The target was UPF0235 protein LCC11_36_59, from Verrucomicrobiota.

Target sequence: MAELNVRVIPNASRDEIVGWHAGALKIKTAVAPESGKANKAICALLAKHLGLPKRAVSVLRGQTNSQKCLLVEGLSEAELRERLGG

Starting nanobody, numbered sequentially along the chain like the target: QVQLAESGGGLVQAGGSLRLSCAASGRTFSLNYMGWFRQAPGKERDFVAGIVLGVGSTYYADSVKGRFTITRDNYKNTLYLQMDSLKPEDTAVYYCKGSSIDPDTLKKTDVWGQGTLVTVSS

Here is the predicted structure of the unmutated complex.
């Protein structure tokens, strides 16, 4: 399992993994910044991108913060970097 | 139980092209991810390219970006690696990898093919 720092940009036109910036993965979401819905959308987007079951990605810290730490189960840190470019 | 069999390796001159194939058989519907890795003599097995099954996202090692293309034929259950502009440093045994992850336990299981040798001469 691996930890992943992200910065969430809410109220975007669509959900999108933008890329790395300052050690965090920037992710846009069309979902409003309500804590439960935006977090679920971001985790689902990442799980789909990584080829993982939905439950493999969860918020570890920062549930109500635009800068979050996610937990990714089922991949090593090296495998995560292979699939995210960082 | 998934079985992988690579083919298409051989000797090629620098600047040339090869296409590798990896035929998957057995319980292939359980796979979430497939990829190519390579191992030069005395080196660790290195990532080359990968593809997420379903959504189809692809990934490449920096050393092969722009030269190699990973594709999959779902009807034939076959993974391909098109290798263009080959260099002597691409010489290695190339391995196909398949991965599945249990949606309940999140346990990842990897399966590997036997490997196919690619030799690039100058």
């Amino acid at each position: 399992m691996a930890e992943l720092n992200v910065r969430v940009i809410p109220n975007a036109s669509r959900d999108e993994i933008v890329g790395w910036h300052a050690g965090a993965l920037k992710i846009k979401t069309a979902v409003a910044p309500e804590s439960g819905k935006a977090n679920k959308a971001i985790c689902a987007l990442l799980a789909k991108h990584l080829g993982l079951p939905k439950r493999a990605v969860s918020v570890l810290r920062g549930q109500t913060n635009s800068q979050k730490c996610l937990l990714v189960e089922g991949l090593s840190e090296a495998e995560l970097r292979e699939r995210l470019g960082g | 139980q998934v079985q992988l069999a690579e083919s298409g390796g051989g000797l090629v001159q620098a600047g040339g092209s090869l296409r590798l194939s990896c035929a998957a058989s057995g319980r292939t519907f359980s796979l979430n991810y497939m990829g190519w890795f390579r191992q030069a003599p005395g080196k660790e097995r290195d990532f080359v390219a990968g593809i997420v099954l379903g959504v189809g996202s692809t990934y490449y090692a920096d050393s092969v970006k722009g030269r190699f293309t990973i594709t999959r034929d779902n009807y034939k259950n076959t993974l391909y690696l098109q290798m263009d502009s080959l260099k002597p440093e691409d010489t290695a045994v190339y391995y196909c990898k398949g991965s599945s992850i249990d949606p309940d336990t999140l346990k990842k299981t990897d399966v590997w093919g036997q490997g196919t040798l690619v030799t690039v001469s100058s």

All structures and binding changes described here are computational predictions, not experimental observations.

## Step 1: Aromatic and aliphatic exchanges

Y33W+V52H+Y59L+I101L was predicted to be strongly deleterious, and the variant had no reliable binding pose. In the starting binder, Y33 of CDR1 lay against target R83, V52 of CDR2 against target G51, and I101 of CDR3 against target P53 and G74. Binder Y59, also in CDR2, touched target H49 and R83 and hydrogen-bonded to the H49 backbone, which a leucine side chain cannot do. With four contacting residues changed together, no single cause could be assigned. The starting design remained the current lead.

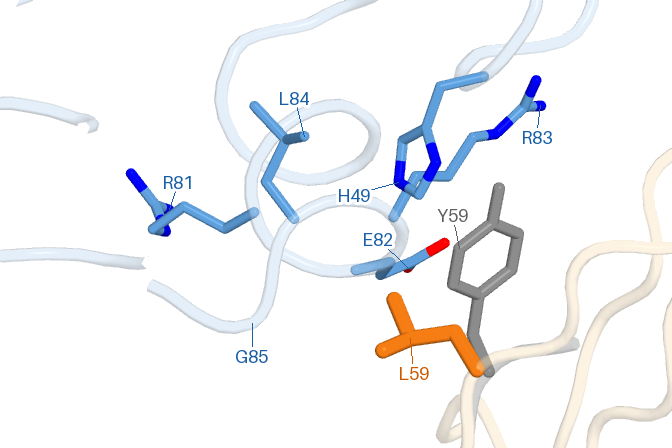
Y59L on the earlier pose near target H49, E82 and R83, with the old side chain gray, the new one orange and target residues blue. These views use one predicted model apiece and draw its polar contacts as dashes; the description keeps to bonds found in a majority of the models.

## Step 2: Two positions in CDR2

The model predicted V52L+S57G to be beneficial. Binder V52 had touched only target G51, whereas the longer leucine also reached L50, plausibly improving nonpolar packing. Binder S57 had merely grazed target H49, and glycine made no lasting contact. Elsewhere, binder N32 gained a hydrogen bond to the target G51 backbone and binder K108 met target L75, while binder V55 left target K48. Both substitutions were carried forward.

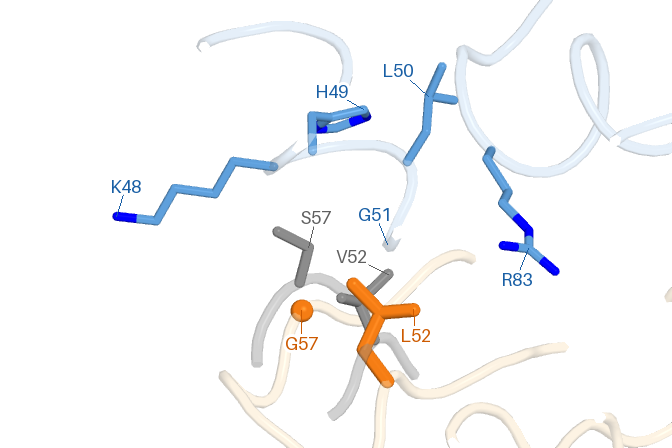
V52L+S57G beside target H49, L50 and G51.

## Step 3: A charge and a large ring

Y33D+L106W was predicted to be highly deleterious, leaving no dependable pose. Binder L106, in CDR3, had nestled among target P53, R55, A56 and E73, where tryptophan may be too bulky. Aspartate at binder position 33 might seem a natural partner for target R83, but it gave up the ring that had rested on that residue. The pair was discarded.

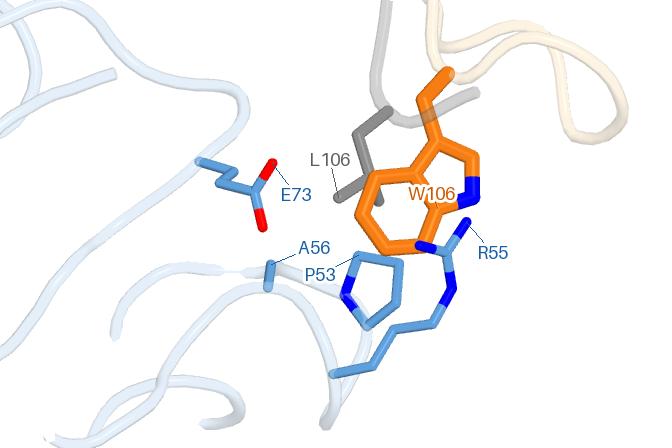
L106W on the earlier pose, with target P53, R55, A56 and E73.

## Step 4: Glycine and a leucine isomer

A large deleterious effect was predicted for Y33G+L106I, and the current lead stood. No pose could be trusted. Glycine removed the whole side chain facing target R83, while isoleucine kept the volume of binder L106 but branched closer to the backbone. Either could have spoiled the fit.

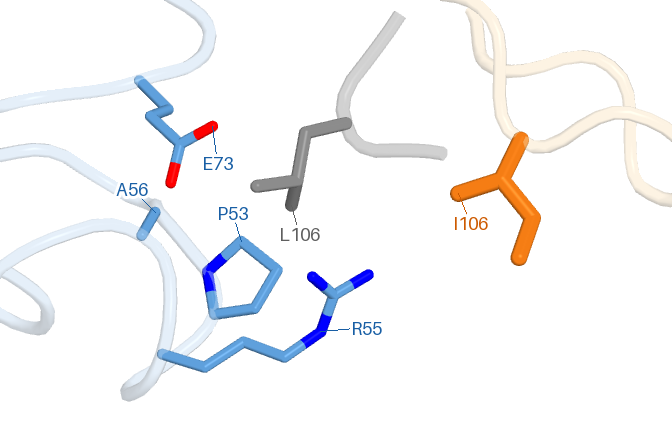
L106I on the earlier pose, among target P53, R55, A56 and E73.

## Step 5: Changes across CDR2 and CDR3

L52I+T58A+P103Y+K108D was predicted to be severely deleterious and was dropped, having no credible pose. Binder K108 had formed a salt bridge with target E79, so aspartate may have replaced attraction with repulsion. The variant also reshaped binder L52 beside target L50 and G51, and removed the proline constraint at binder 103, whose backbone hydrogen-bonded to target R55. Binder T58 had made no persistent contact.

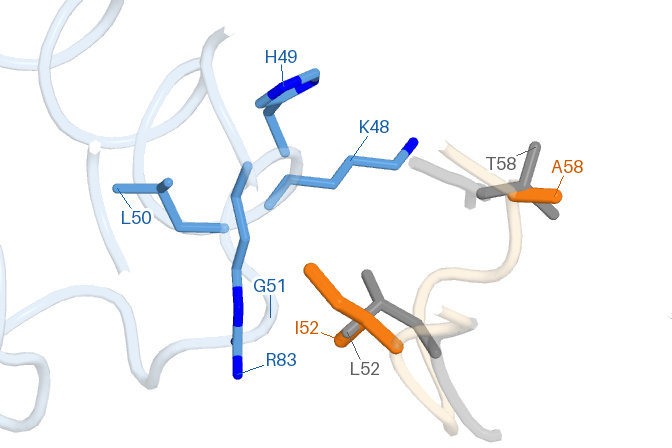
L52I+T58A on the earlier pose, near target H49, L50 and G51.

## Step 6: Proline in CDR2

For L52P+I101L, the prediction was strongly deleterious, although a pose survived. Proline at binder 52 kept target L50 but exchanged G51 for R83, and leucine at 101 added target G74 to its P53 contact. Binder Y59 traded its hydrogen bond to the target H49 backbone for others to H49 and the R83 backbone. Binder V55 regained target K48, and binder K108 lost target L75. These exchanges did not explain so large a penalty, though proline may have strained CDR2. Neither substitution was kept.

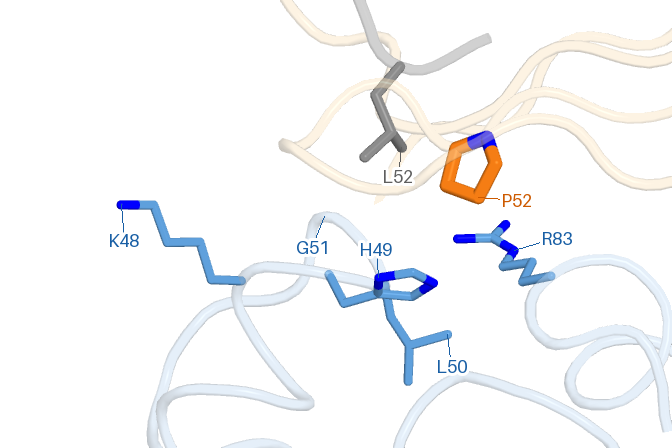
L52P beside target L50, G51 and R83.

## Step 7: Trimming polar groups

N32S+Y33I+Y59F+D110I was predicted to be markedly deleterious, with no well-defined complex. Serine shortened binder N32, which had hydrogen-bonded to the target G51 backbone, and phenylalanine lacked the Y59 hydroxyl available to the target H49 backbone. The ring of binder Y33 also disappeared. Any benefit from removing binder D110, a negative charge near target E79, was not apparent, and the current lead was retained.

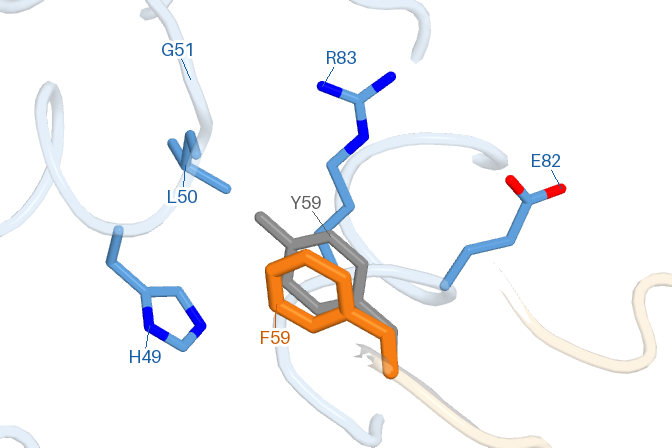
Y59F on the earlier pose, near target H49 and R83.

## Step 8: Serine and arginine

The pair Y33S+T105R was predicted to be very deleterious and was set aside. No convincing pose emerged. Serine retained a hydroxyl at binder 33 but probably could not cover target R83 as tyrosine had. Binder T105 had only brushed target R55, yet an arginine there could have introduced charge repulsion.

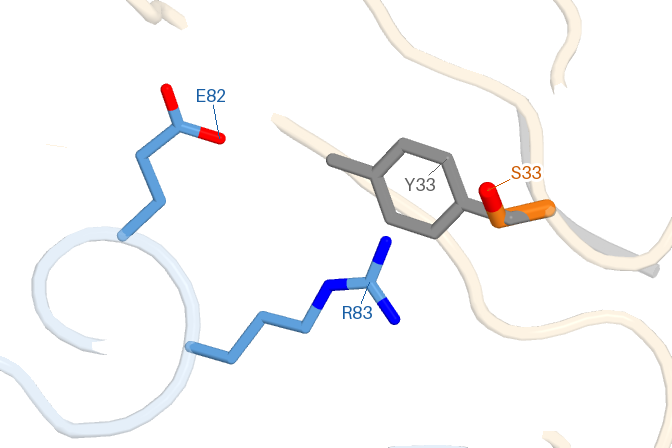
Y33S on the earlier pose, facing target E82 and R83.

## Step 9: Redistributing charge

Y59R+P103D+T105N+K108N was predicted to be beneficial and became the current lead. Binder R59 gave up the tyrosine's contacts with target H49 and R83, instead hydrogen-bonding to the backbone of R81 and E82 and lying against E82, L84 and G85. Arginine plausibly suited this helix end, where exposed carbonyls welcome a positively charged donor.

Binder D103 preserved the backbone hydrogen bond to target R55 and touched P53, while N105 still only skimmed R55. Binder N108 stayed against target L75 and replaced the salt bridge to E79 with a hydrogen bond. Binder Y33 gained packing and a hydrogen bond with target E82, and binder N32 took over from binder L52 against target G51. Binder K97 also lost its salt bridge to target E79. The gain belonged to the four substitutions collectively.

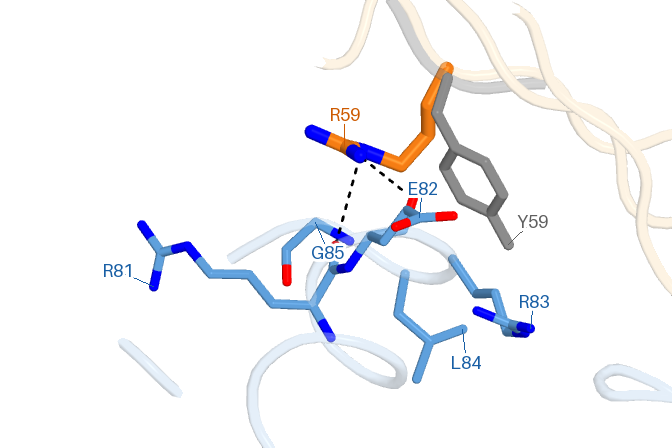
Y59R beside target R81, E82, L84 and G85, with the old binder laid onto the new pose.

## Step 10: Substitutions in all three loops

Y33L+L52G+V55E+D103N was predicted to be strongly deleterious and gave no reliable pose. Leucine could not reproduce the hydrogen bond from binder Y33 to target E82. Glycine removed the binder L52 side chain, by now against target H49, L50 and R83, and glutamate put a charge where binder V55 had touched target H49. Asparagine at binder 103 could in principle have kept the backbone bond to target R55. The set was rejected.

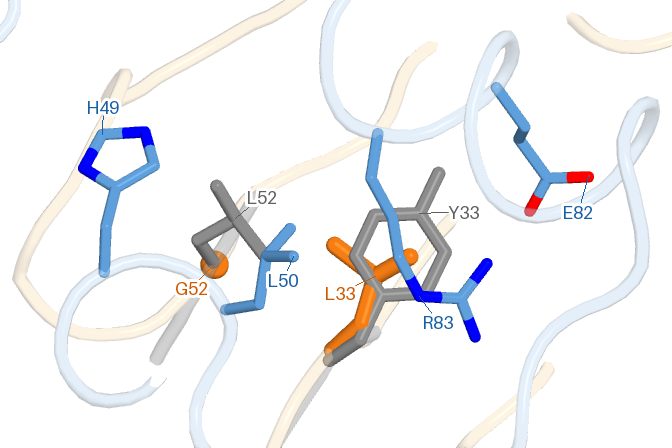
Y33L+L52G on the earlier pose, with target H49, L50, E82 and R83.

## Step 11: Two CDR3 side chains

A heavily deleterious outcome was predicted for L106D+N108Q, leaving the current lead unchanged. The pose became uncertain. Aspartate placed a charge where binder L106 had made nonpolar contacts, close to acidic target E73. Glutamine lengthened binder N108 and may have misplaced its amide relative to target E79.

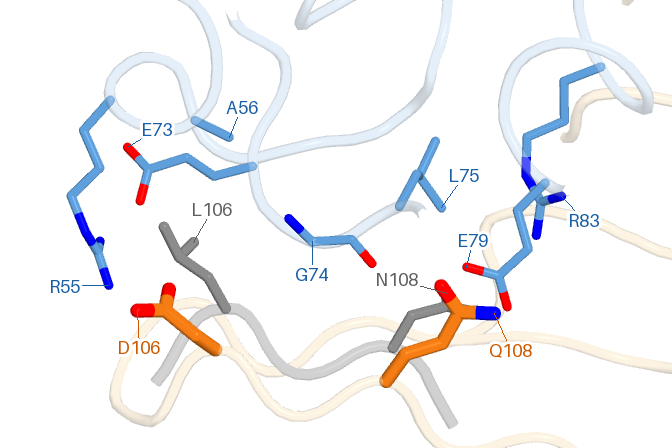
L106D+N108Q on the earlier pose, near target R55, A56, E73, L75 and E79.

## Step 12: The interface margin

F29S+G57A was predicted to be beneficial, and both substitutions entered the current lead. Neither phenylalanine nor serine at binder 29, in CDR1, held a contact with the target. Alanine at binder 57 just reached target H49, and binder I101 regained target G74. These small changes did not clearly explain the gain, which may have come from loop conformation.

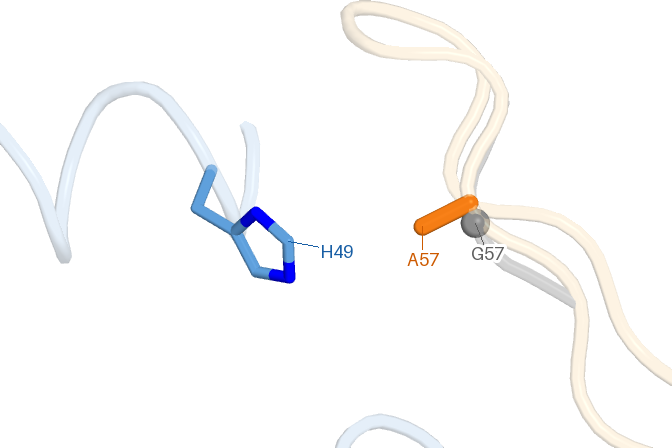
G57A next to target H49.

## Step 13: Tyrosines and charges

Y33D+D103Y+L106Y+D110K was predicted to be sharply deleterious and was not adopted. The model found no secure pose. Aspartate at binder 33 would have faced the like charge of target E82, and tyrosines at binder 103 and 106 may have crowded target P53 and R55. Lysine at binder 110 could have complemented target E79, but its own effect could not be separated.

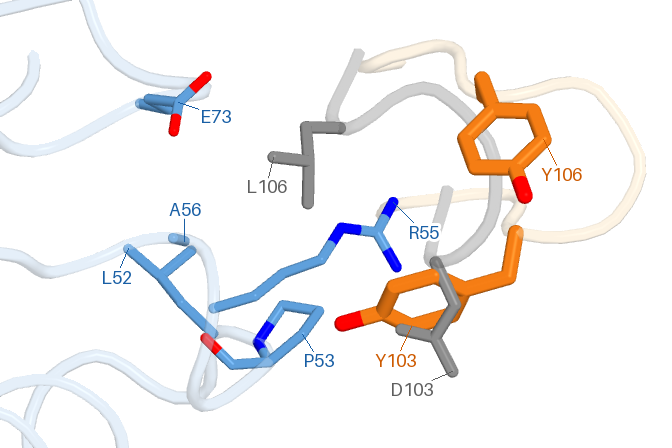
L106Y+D103Y on the earlier pose, around target P53, R55, A56 and E73.

## Step 14: Threonine and tyrosine in CDR3

The model predicted N105T+D110Y to be strongly deleterious. Binder 105 continued to graze target R55, and Y110 replaced a like-charge pairing with packing and a hydrogen bond to target E79. Binder N32 gained a hydrogen bond to target R83, and binder K97 was no longer close to that positive charge. However, binder I101 lost target G74 and binder N108 lost target L75. The ring may have displaced CDR3, though the contacts alone did not account for the size of the penalty. The current lead was kept.

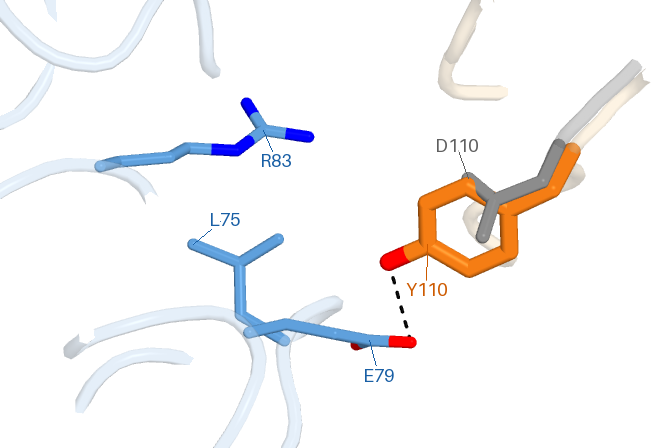
D110Y beside target L75, E79 and R83.

## Step 15: Lengthening and shortening

V55Q+I101V was predicted to be deleterious, though not drastically, and was not carried forward. Glutamine at binder 55 exchanged packing on target H49 for a hydrogen bond. Binder I101 had spanned target L52, P53 and G74, whereas the shorter valine reached only target L52. The lost packing may have outweighed the new polar contact.

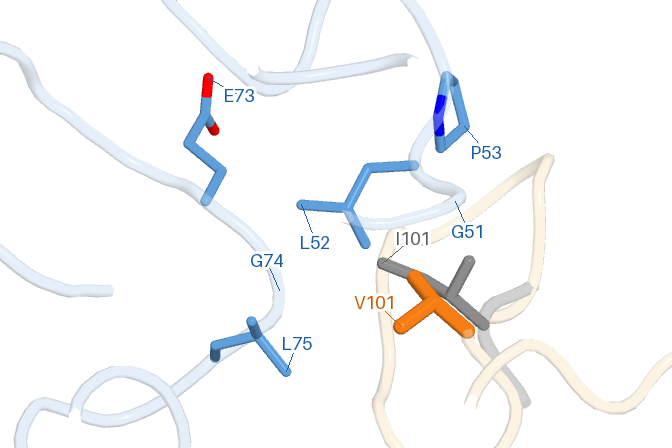
I101V near target L52, P53 and G74.

## Step 16: Changes of size and polarity

V55Y+R59L+N105V+L106G was predicted to be severely deleterious, without a trustworthy pose, and was discarded. Leucine could not supply the hydrogen bonds from binder R59 to the target R81 and E82 backbone, and glycine vacated the site of binder L106. Tyrosine added bulk beside target H49, while valine altered only a marginal contact with target R55.

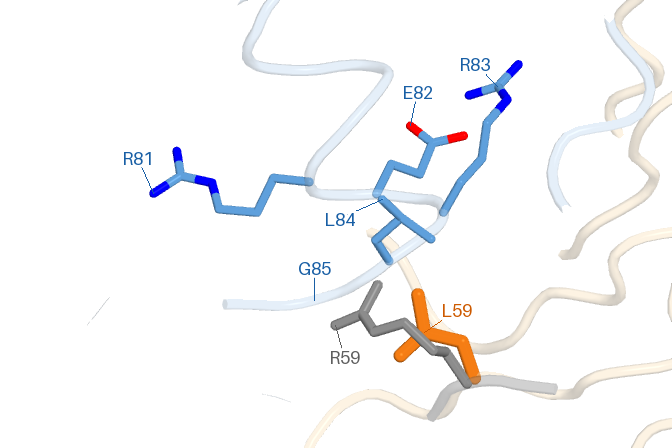
R59L on the earlier pose, beside target R81, E82, L84 and G85.

## What the predictions favor

The best design came from step 12. It carried F29S+V52L+S57A+Y59R+P103D+T105N+K108N, had a confidently modelled interface, and was predicted to bind far better than the start.

Final sequence: QVQLAESGGGLVQAGGSLRLSCAASGRTSSLNYMGWFRQAPGKERDFVAGILLGVGATRYADSVKGRFTITRDNYKNTLYLQMDSLKPEDTAVYYCKGSSIDDDNLKNTDVWGQGTLVTVSS

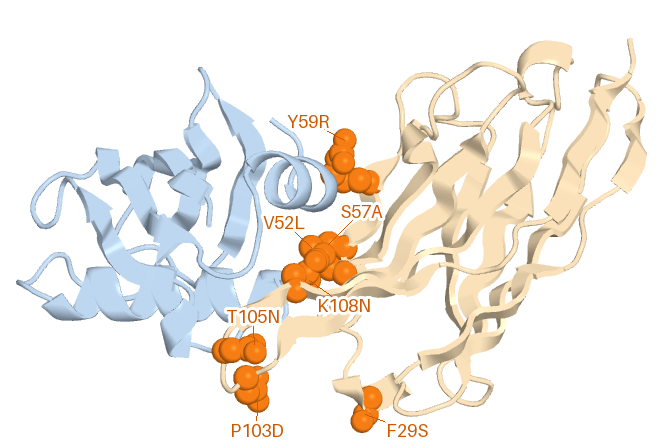
The final complex, with the target pale blue, the binder pale orange and side chains that differ from the start as orange spheres.

The predictions favored a binder that gripped both the target's H49 to A56 segment and its C-terminal helix. At the helix, they favored tyrosine at binder 33 against target E82 and R83, a long cationic donor at 59 for the backbone, and a short amide at 108 for target E79. Binder framework residues F37 and F47 also covered target E82, with which binder K97 formed a salt bridge.

Elsewhere, aliphatic side chains were preferred: leucine at binder 52 against target H49 and L50, isoleucine at 101 over target P53 and G74, and leucine at 106 among target P53, R55, A56 and E73. Backbone hydrogen bonds linked binder 103 and 104 to target R55, and binder N32 to target G51.

The changes most consistently disfavored were replacements of binder Y33 or L106. Every such variant lost its pose, although none was a single substitution. The predictions also cautioned against shortening binder I101, placing proline or glycine at 52, or assuming that relieving the charge pairing of binder D110 with target E79 would improve binding.